Engineer: The surface our binder covers is a stretch of exposed β-strands flanked by helices, on an endonuclease/exonuclease/phosphatase domain-containing protein from Malvoideae.

The target sequence is MKVLSWNVRGLGKTQTVNRLKNSLRRSNPQVLFLMETKLNARRMERVRHMCGYRFGVDVGSVGSMGGLSIGWKPECDVRLLSYSQFHIDVVIQESETLKRRFTGFYGRPAERDRDLSWNLLRQLHSNQSMPLLVAGDFNEIMYSYEKKGRRIRPERNMVRF

The starting 63-residue minibinder is MRRRFKAIDPDGNIFYLDDDAPFVVTTDPNLKARRDDDGNILIVYVKDDGSEVILAIISLKPR

Predicted starting complex, target first:
């Protein structure tokens, strides 16, 4: 299973959407996680469809800040566990006997908000009994979860399960 | 199962996201769930002036 995680830093411009679509033609990931979309939920849902991901979860930006989206191909069986302005947490059923957890999150860069990002990661991690993939922009908090799971560096990553 | 998806946010709100009428168990009376004409699940916040803000959209594969 291929997962693409990308901090797009705004999808309001047609040029940026086209660059995303070109990358998706090449990599054709089964799961797409986008951060800093800077779109409301309705606009992001439409962009996700244009990119070929009919199913997913779109969390709207607050003003010009944030925005998350995860999309998956129809052959993927995906369950939503939890979400927020800063994370989307799913279980992917790869076979009858194999489930994988994917947690995409965007760490808060402001120093005063870093403890909130740490608390979210602890909360997500403490409830795990299955393989966990954590992807996103972690900023200062990247080291706390390296021991138990595979991590993807921020900006743009491709991971095979 | 009739309730295929169940999701929780950090405030402890529980979203029931099945194909029937979606809803939320919450202490915030302004937070609601509903379905649009395309079958997507909308999580909405009703502002004081009665207008709605779509906070999230959840598009699930039909059964």
């Amino acid at each position: 299973m291929k997962v693409l995680s990308w901090n797009v830093r705004g999808l309001g411009k047609t040029q940026t959407v086209n660059r995303l679509k070109n990358s998706l033609r090449r990599s054709n990931p089964q799961v797409l996680f986008l951060m800093e979309t800077k779109l409301n939920a309705r606009r992001m849902e439409r962009v996700r469809h244009m990119c070929g991901y009919r199913f997913g979860v779109d969390v709207g930006s607050v003003g010009s800040m944030g925005g998350l989206s995860i999309g998956w191909k129809p052959e993927c069986d995906v369950r939503l566990l939890s979400y927020s302005q800063f994370h989307i947490d799913v279980v992917i059923q790869e076979s009858e006997t194999l489930k994988r957890r994917f947690t995409g999150f965007y760490g808060r860069p402001a120093e005063r908000d870093r403890d909130l990002s740490w608390n979210l990661l602890r909360q997500l991690h403490s409830n795990q009994s299955m393989p966990l993939l954590v992807a996103g922009d972690f900023n200062e908090i990247m080291y706390s979860y390296e021991k138990k799971g595979r991590r993807i560096r921020p900006e743009r990553n491709m991971v095979r399960f | 199962m009739r309730r295929r998806f169940k999701a929780i946010d950090p405030d402890g709100n529980i979203f029931y996201l099945d194909d029937d009428a979606p809803f939320v168990v919450t202490t915030d009376p302004n937070l609601k769930a509903r379905r649009d004409d395309d079958g997507n699940i909308l999580i909405v916040y009703v502002k004081d002036d009665g207008s709605e803000v779509i906070l999230a959209i959840i598009s699930l594969k039909p059964r």

How do they meet?

Analyst: All structures and binding changes here are computed, and none is measured. The binder's fifth strand pairs with the target strand running from Gly56 to Gly60, while its first strand hydrogen-bonds to target Leu81 and Tyr83. Each mutant is compared with the parent, the best design so far.

Engineer: Take F15I+L55M+I58M. Binder Phe15 rests on target Tyr83, Leu55 bonds to Gly60 through the backbone, and Ile58 lies against Val57 and Leu80. Any binding benefit?

Analyst: None. It's a large predicted liability. Met55 keeps the backbone bond and Met58 adds target Tyr83 to its partners, but Ile15 loses that ring. Binder Ile8 also loses its bond to Tyr83, and Pro62 leaves target Phe55. Flexible methionines may support the strand less well.

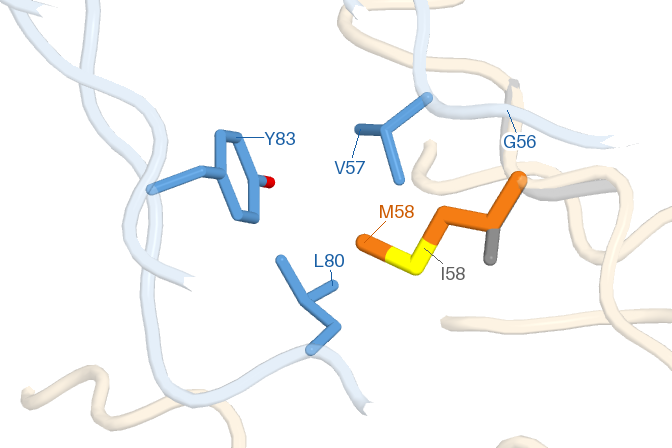
I58M beside Val57, Leu80 and Tyr83, with the old side chain gray, the new one orange and target residues blue. Only one of the repeated predictions is pictured each time, with dashes for its possible hydrogen bonds; a bond that most other predictions lack is treated as absent in the text.

Engineer: Binder Ala7 touches target Leu80, Leu17 grazes it, and Leu60 sits against Trp72. Is binding diminished in A7D+L17N+L60E?

Analyst: Yes, predicted binding is diminished. The binder shifts, Asp7 and Asn17 find no steady partner, and Glu60 trades Trp72 for a hydrogen bond to the Leu80 backbone. Binder Ser59 and Pro62 leave target Phe55. Polar groups probably suit this greasy patch poorly.

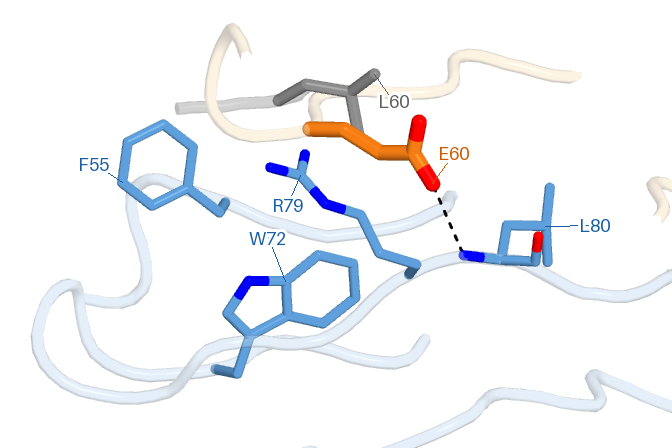
L60E with target Phe55, Trp72, Arg79 and Leu80.

Engineer: What's the likely effect of R4V+I58S? Binder Arg4 brushes target Arg79, and Ile58 covers Val57 and Leu80.

Analyst: Likely a large loss in binding. The binder adopts another pose, with Val4 skimming target Phe161 and Ser58 skimming Ser5 and Gly136. Serine may be too small and polar to hold the original site.

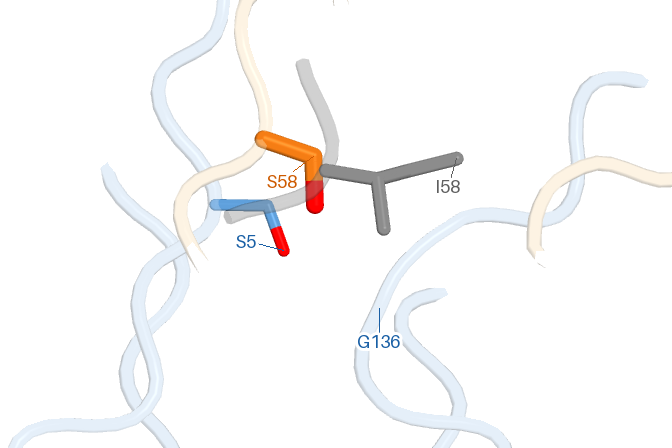
I58S near target Ser5 and Gly136, with the old binder laid onto the new pose.

Engineer: Binder Ile54 lightly touches target Ala41 and Arg42, and Ala56 lies against Tyr83. Does I54E+A56V weaken the interaction?

Analyst: Yes, the predicted interaction weakens sharply, and the binder cannot be placed reliably. Valine might crowd Tyr83, but there are no trustworthy contacts to show it.

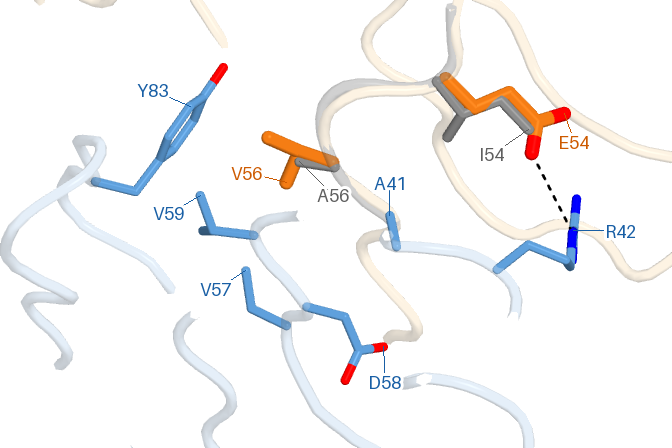
A56V and I54E with target Ala41, Arg42, Val57, Val59 and Tyr83.

Engineer: Any benefit from I8E+S59N? Binder Ile8 makes backbone bonds to target Leu81 and Tyr83. Ser59 pairs with Gly56, hydrogen-bonds to Arg48 and touches Phe55.

Analyst: None; it's a severe predicted liability, with no dependable pose. Both pairing strands change at once, and glutamate and asparagine are modest strand formers, so either could be responsible.

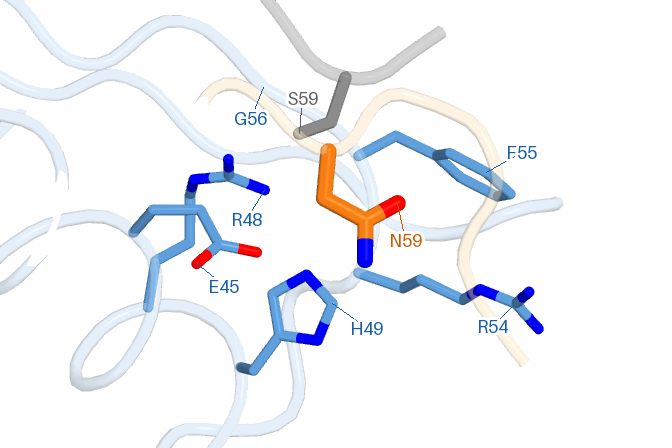
S59N laid onto the parent's pose, near target Arg48, Phe55 and Gly56.

Engineer: Binder Phe5 leans on target Arg79 and Leu80. Ile57 pairs with Asp58 and meets the helix at Ala41, Arg42 and Glu45. Is binding diminished in F5L+I57T?

Analyst: Yes, greatly in the prediction, and the placement is uncertain. Both replacements shrink a hydrophobic side chain, which plausibly leaves too little surface buried.

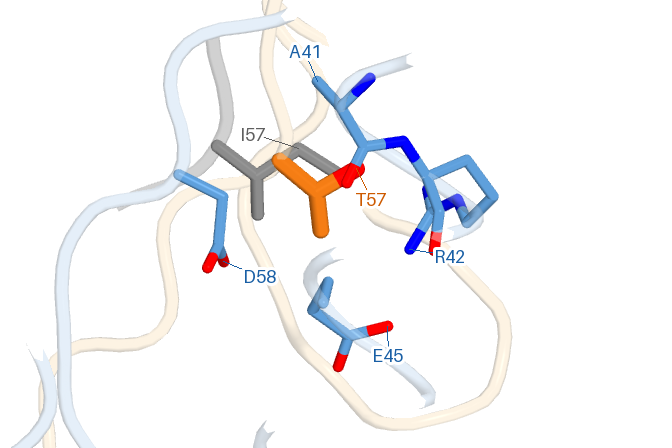
I57T laid onto the parent's pose, near target Ala41, Arg42, Glu45 and Asp58.

Engineer: What's the likely effect of K6R+A7I+D19E? Binder Lys6 grazes target Leu80 and Leu81, Ala7 touches Leu80, and Asp19 has no steady partner.

Analyst: Likely a gain in binding, and this becomes the parent. Arg6 makes backbone bonds to target Leu81 and Tyr83 and lies against Ser82. Ile7 meets Tyr83, Glu19 brushes Arg79 and Leu80, and binder Ile8 reaches His87. Binder Phe15 and Pro62 lose their contacts. The first strand appears better seated, perhaps helped by strand-favoring isoleucine, though the credit belongs to the set.

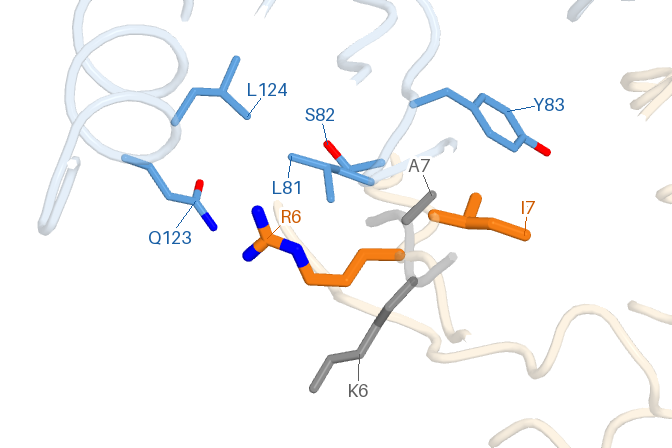
K6R and A7I near target Leu81, Ser82 and Tyr83, with the old binder laid onto the new pose.

Engineer: Does R6K+D18T weaken the interaction? Binder Arg6 has those contacts with target Leu81, Ser82 and Tyr83, while Asp18 has no regular partner.

Analyst: Yes, the modelled interaction weakens. Lys6 keeps the same contacts and Thr18 makes none, so the contacts don't explain the loss.

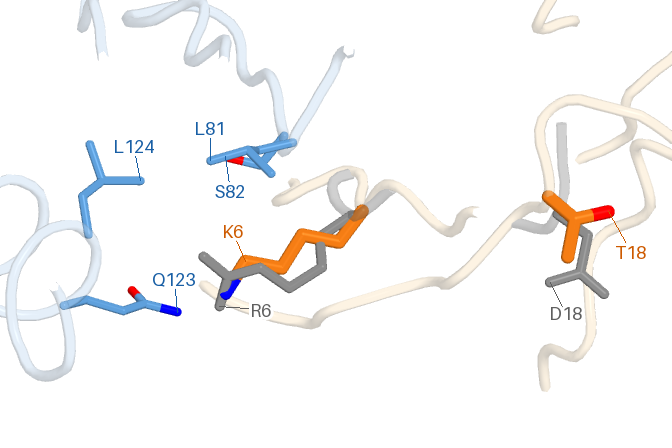
R6K and D18T, with target Leu81, Ser82, Gln123 and Leu124.

Engineer: Binder Ile7 rests on target Tyr83, and Ile58 on Val57 and Leu80. Any benefit from I7L+I58W?

Analyst: None. The predicted cost is large. Trp58 keeps its partners and reaches Tyr83, but Leu7 loses that ring and the binder shifts. Binder Phe5 and Arg6 let go of target Leu81, and Arg6 also leaves Ser82. The bulky indole may push the first strand aside.

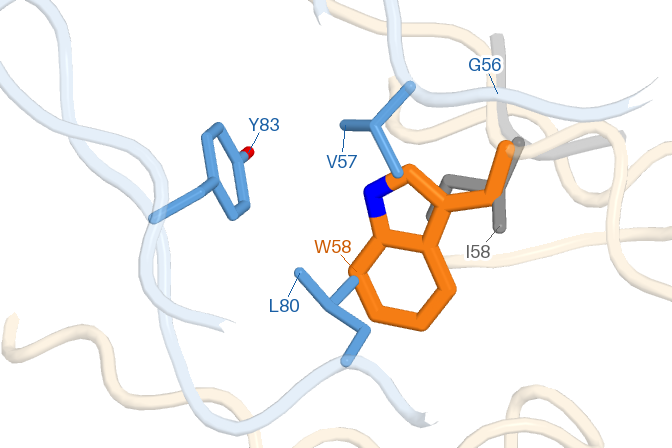
I58W with target Gly56, Val57, Leu80 and Tyr83.

Engineer: Is binding diminished in R3Y+L60F? Binder Arg3 lies along target Arg79, and Leu60 against Trp72.

Analyst: Yes, markedly, by prediction. Tyr3 has no steady partner, and Phe60 moves from Trp72 to Leu80. Binder Ala56 gains target Val59 and Pro62 regains Phe55, without rescuing it. Hydrophobicity alone may be insufficient at position 60 if the shape differs.

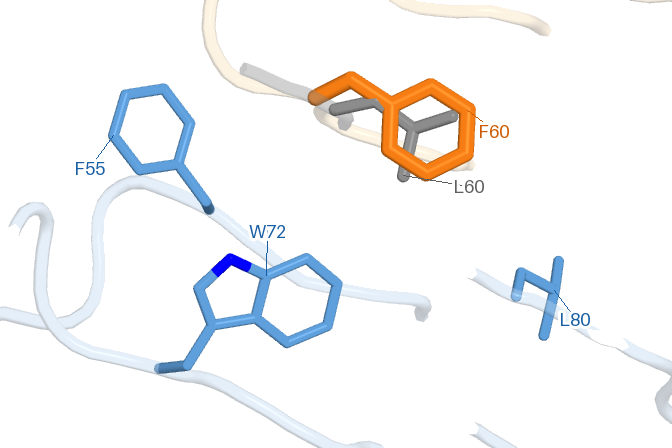
L60F with target Phe55, Trp72 and Leu80.

Engineer: What's the likely effect of R6L+I58A? Binder Arg6 pairs with target Leu81 and Tyr83, and Ile58 covers Val57 and Leu80.

Analyst: Likely a large loss. Leu6 loses the backbone bonds and only skims Leu81 and Ser82, while Ala58 just reaches Gly56 and Val57. Both strands seem to loosen, and alanine probably leaves a gap by Leu80.

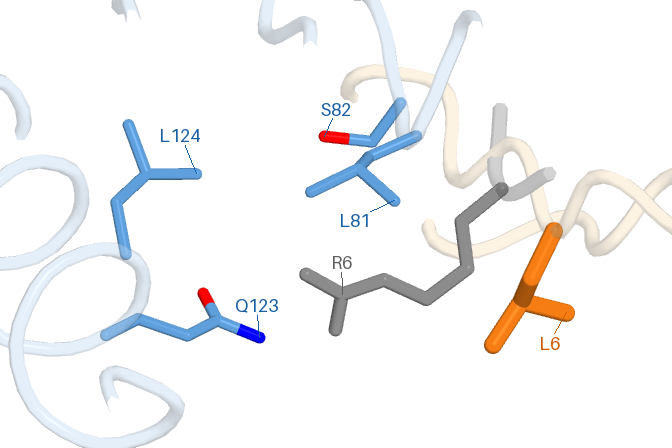
R6L with target Leu81, Ser82, Gln123 and Leu124.

Engineer: Binder Arg2 and Val25 sit in loops without steady target contact. Does R2P+V25G weaken the interaction?

Analyst: No, the predicted interaction tightens, and this is the new parent. Neither new residue engages the target. Proline restricts a backbone and glycine frees it, so an effect on the binder's own shape is possible, but the contacts offer no explanation.

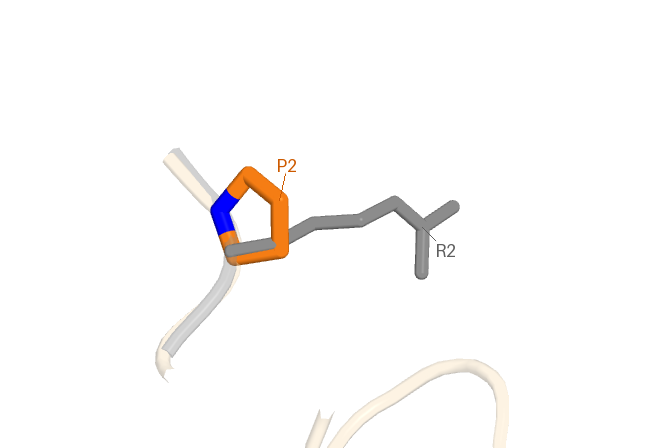
R2P, with no target residue close enough to draw.

Engineer: Any benefit from I14L+A56D? Binder Ile14 grazes target Gln123, and Ala56 rests on Tyr83.

Analyst: None. It's a heavy predicted liability, and no reliable pose emerges. Aspartate would put a charge against the ring. With the earlier valine mutant, this hints that position 56 has little room.

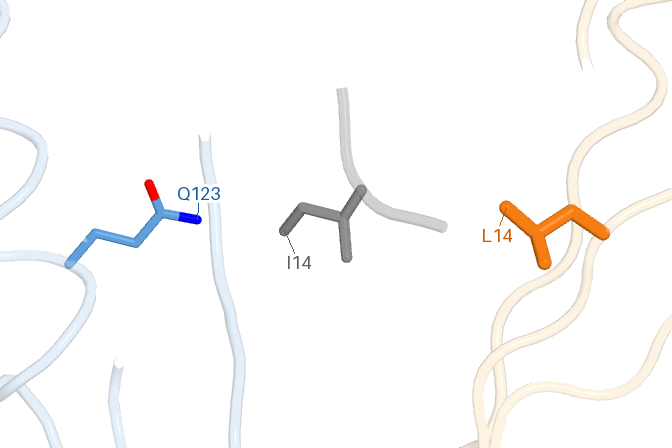
I14L laid onto the parent's pose, near target Gln123.

Engineer: Binder Pro22 and Val24 are loop residues with no lasting target partner. Is binding diminished in P22I+V24E?

Analyst: No; predicted binding is enhanced, and both replacements carry into the parent. Ile22 and Glu24 also stay clear of the target, so any reason is indirect, perhaps a loop that better suits the fold.

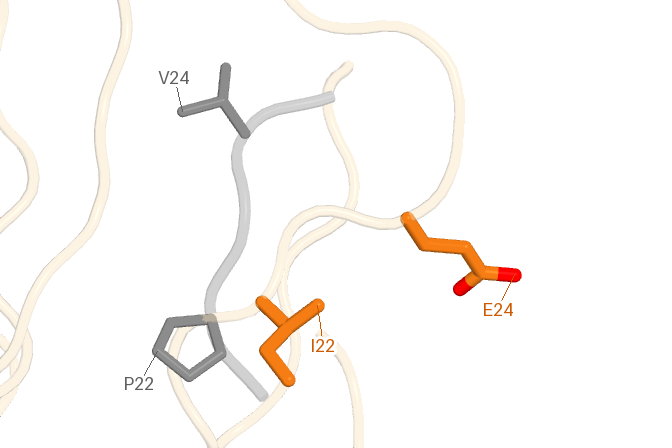
P22I and V24E, with no target residue within drawing range.

Engineer: What's the likely effect of F5L+I8L? Binder Phe5 now lies on target Leu80 and Leu81, and Ile8 bonds to the Tyr83 backbone.

Analyst: Likely a steep loss. Leu8 keeps its bond, but Leu5 trades Leu81 for Ser82 and Tyr83. Binder Ile43 gains Tyr83 and Ala56 gains Val59, while binder Arg6 comes near the like charge of target Arg101. The phenyl ring may help position this strand.

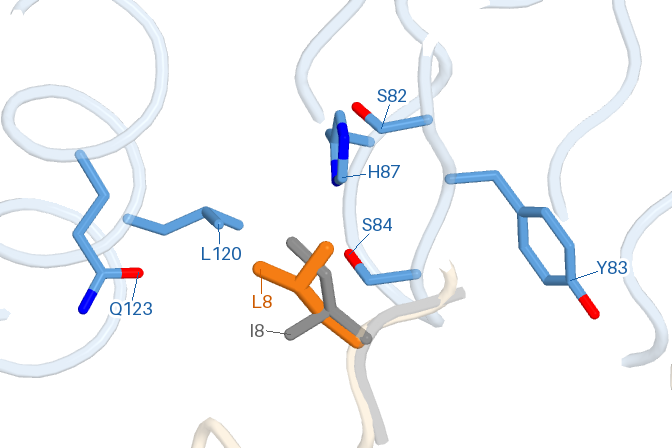
I8L with target Ser82, Tyr83, Ser84 and His87.

Engineer: Binder Pro10 brushes target Gln85 and Leu116, Leu55 pairs with Gly60, and Ile57 pairs with Asp58 while touching Ala41, Arg42 and Glu45. Does P10R+L55K+I57L weaken the interaction?

Analyst: No, the computed interaction is essentially unaffected, and the parent stays. Arg10 still brushes Gln85, both backbone pairings survive, and Leu57 gives up only Ala41. Position 55 contributes through its backbone, which may be why lysine is tolerated.

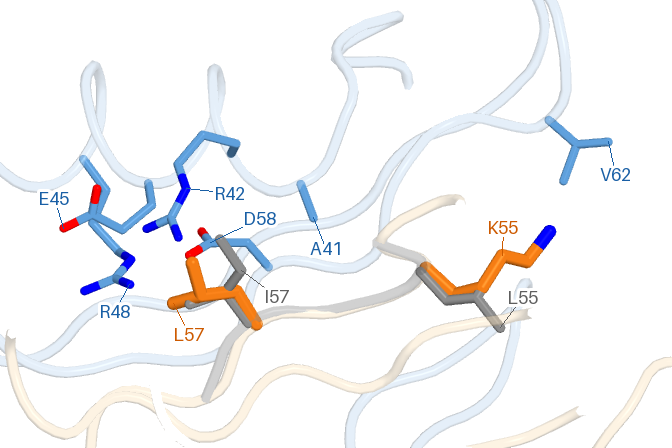
I57L and L55K with target Ala41, Arg42, Glu45 and Asp58.

Engineer: Any benefit from I7N+I57L+L60Q? Binder Ile7 rests on target Tyr83, Ile57 on the helix, and Leu60 on Trp72.

Analyst: None; the predicted penalty is large. Asn7 still touches Tyr83, and Leu57 behaves as before. Gln60 keeps Trp72, adds Arg79 and bonds to the Leu80 backbone. Binder Ser59, however, swaps target Arg48 and Phe55 for a bond to the Arg54 backbone. Since I57L was tolerated in other company, the polar replacements are the likelier culprits.

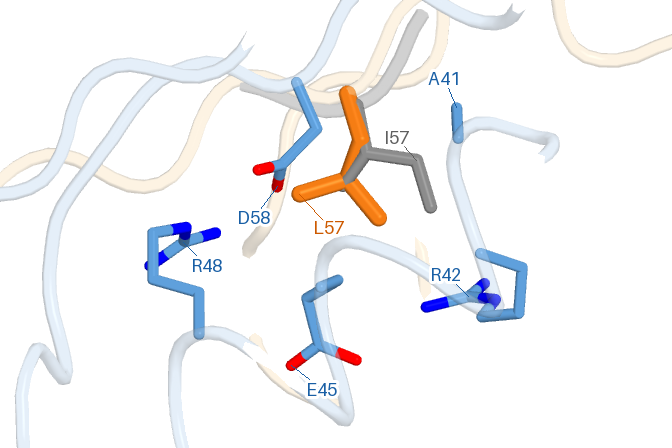
I57L with target Ala41, Arg42, Glu45, Arg48 and Asp58.

Engineer: Is binding diminished in R6K+V44Y+V53E? Binder Arg6 engages target Leu81, Ser82 and Tyr83, and neither valine has a steady partner.

Analyst: No, predicted binding is about the same, so we keep the parent. Lys6 preserves the contacts, and Tyr44 and Glu53 add none. Binder Asp36 loses its salt bridge to target Arg42 at no evident net cost. Lysine can therefore serve at position 6, so the earlier loss may reflect D18T or the different parent.

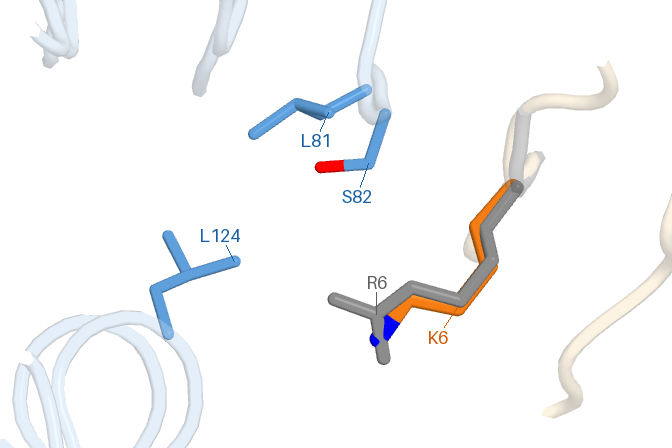
R6K with target Leu81, Ser82 and Leu124.

Engineer: What's the likely effect of R4I+L42V+A56I? Binder Arg4 skims target Arg79 and Leu80, Leu42 skims target Arg42, and Ala56 sits against Tyr83.

Analyst: Likely a large loss. Ile4 loses touch and Val42 still skims the arginine. Ile56 spreads over target Val57, Val59 and Tyr83, but binder Phe5 leaves Leu81 and binder Asp38 approaches the like-charged target Glu45. Extra bulk at 56 may wedge the surfaces apart.

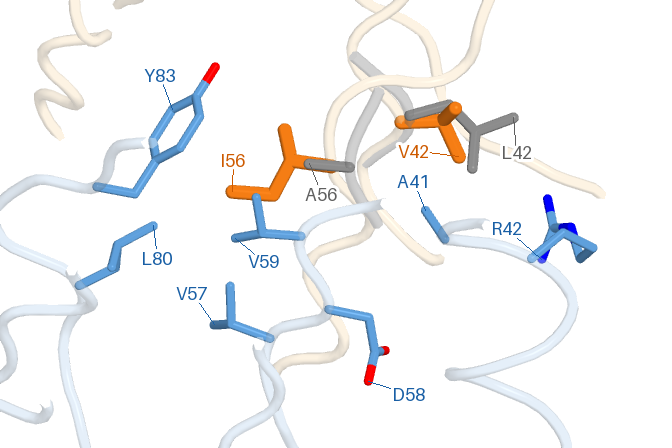
A56I and L42V with target Arg42, Val57, Val59 and Tyr83.

Engineer: Which design comes out best overall?

Analyst: The one carrying R2P+K6R+A7I+D19E+P22I+V24E+V25G. Its predicted binding is far better than the start's, and its interface is confidently modelled.

Its sequence is MPRRFRIIDPDGNIFYLDEDAIFEGTTDPNLKARRDDDGNILIVYVKDDGSEVILAIISLKPR

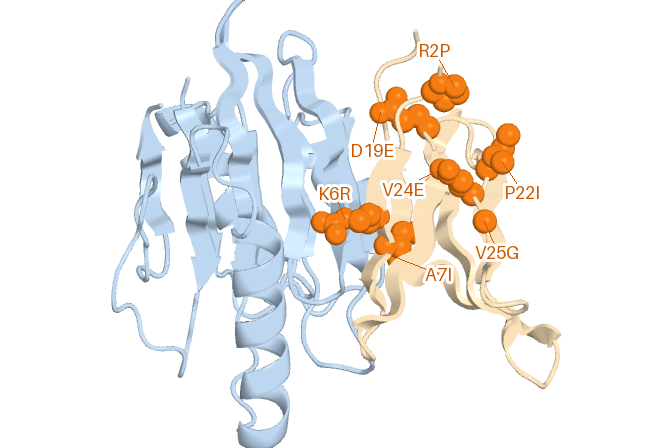
The final complex, with the target pale blue, the binder pale orange and side chains that differ from the start as orange spheres.

Engineer: What does this target want from a binder?

Analyst: The predictions favor pairing with both target strands, though replacements always came in groups, so individual preferences are inferences. On the binder's first strand, they favor Phe5 over target Leu80 and Leu81, arginine or possibly lysine at 6, Ile7 against Tyr83, and Ile8 bonded to its backbone.

On the fifth strand, position 55 tolerates lysine, while 56 seems to need something as small as alanine. Position 57 takes isoleucine or leucine against the target helix. Ile58 fits target Val57 and Leu80, Ser59 links Arg48, Phe55 and Gly56, and Leu60 just beyond suits Trp72.

The predictions argue against bulk or charge at 56, resizing 58, polar groups at 7 or 60, and a phenyl ring at 60, even when these bring new contacts. They also favor exploring the binder's loops away from the target, where predicted gains come without any direct contact.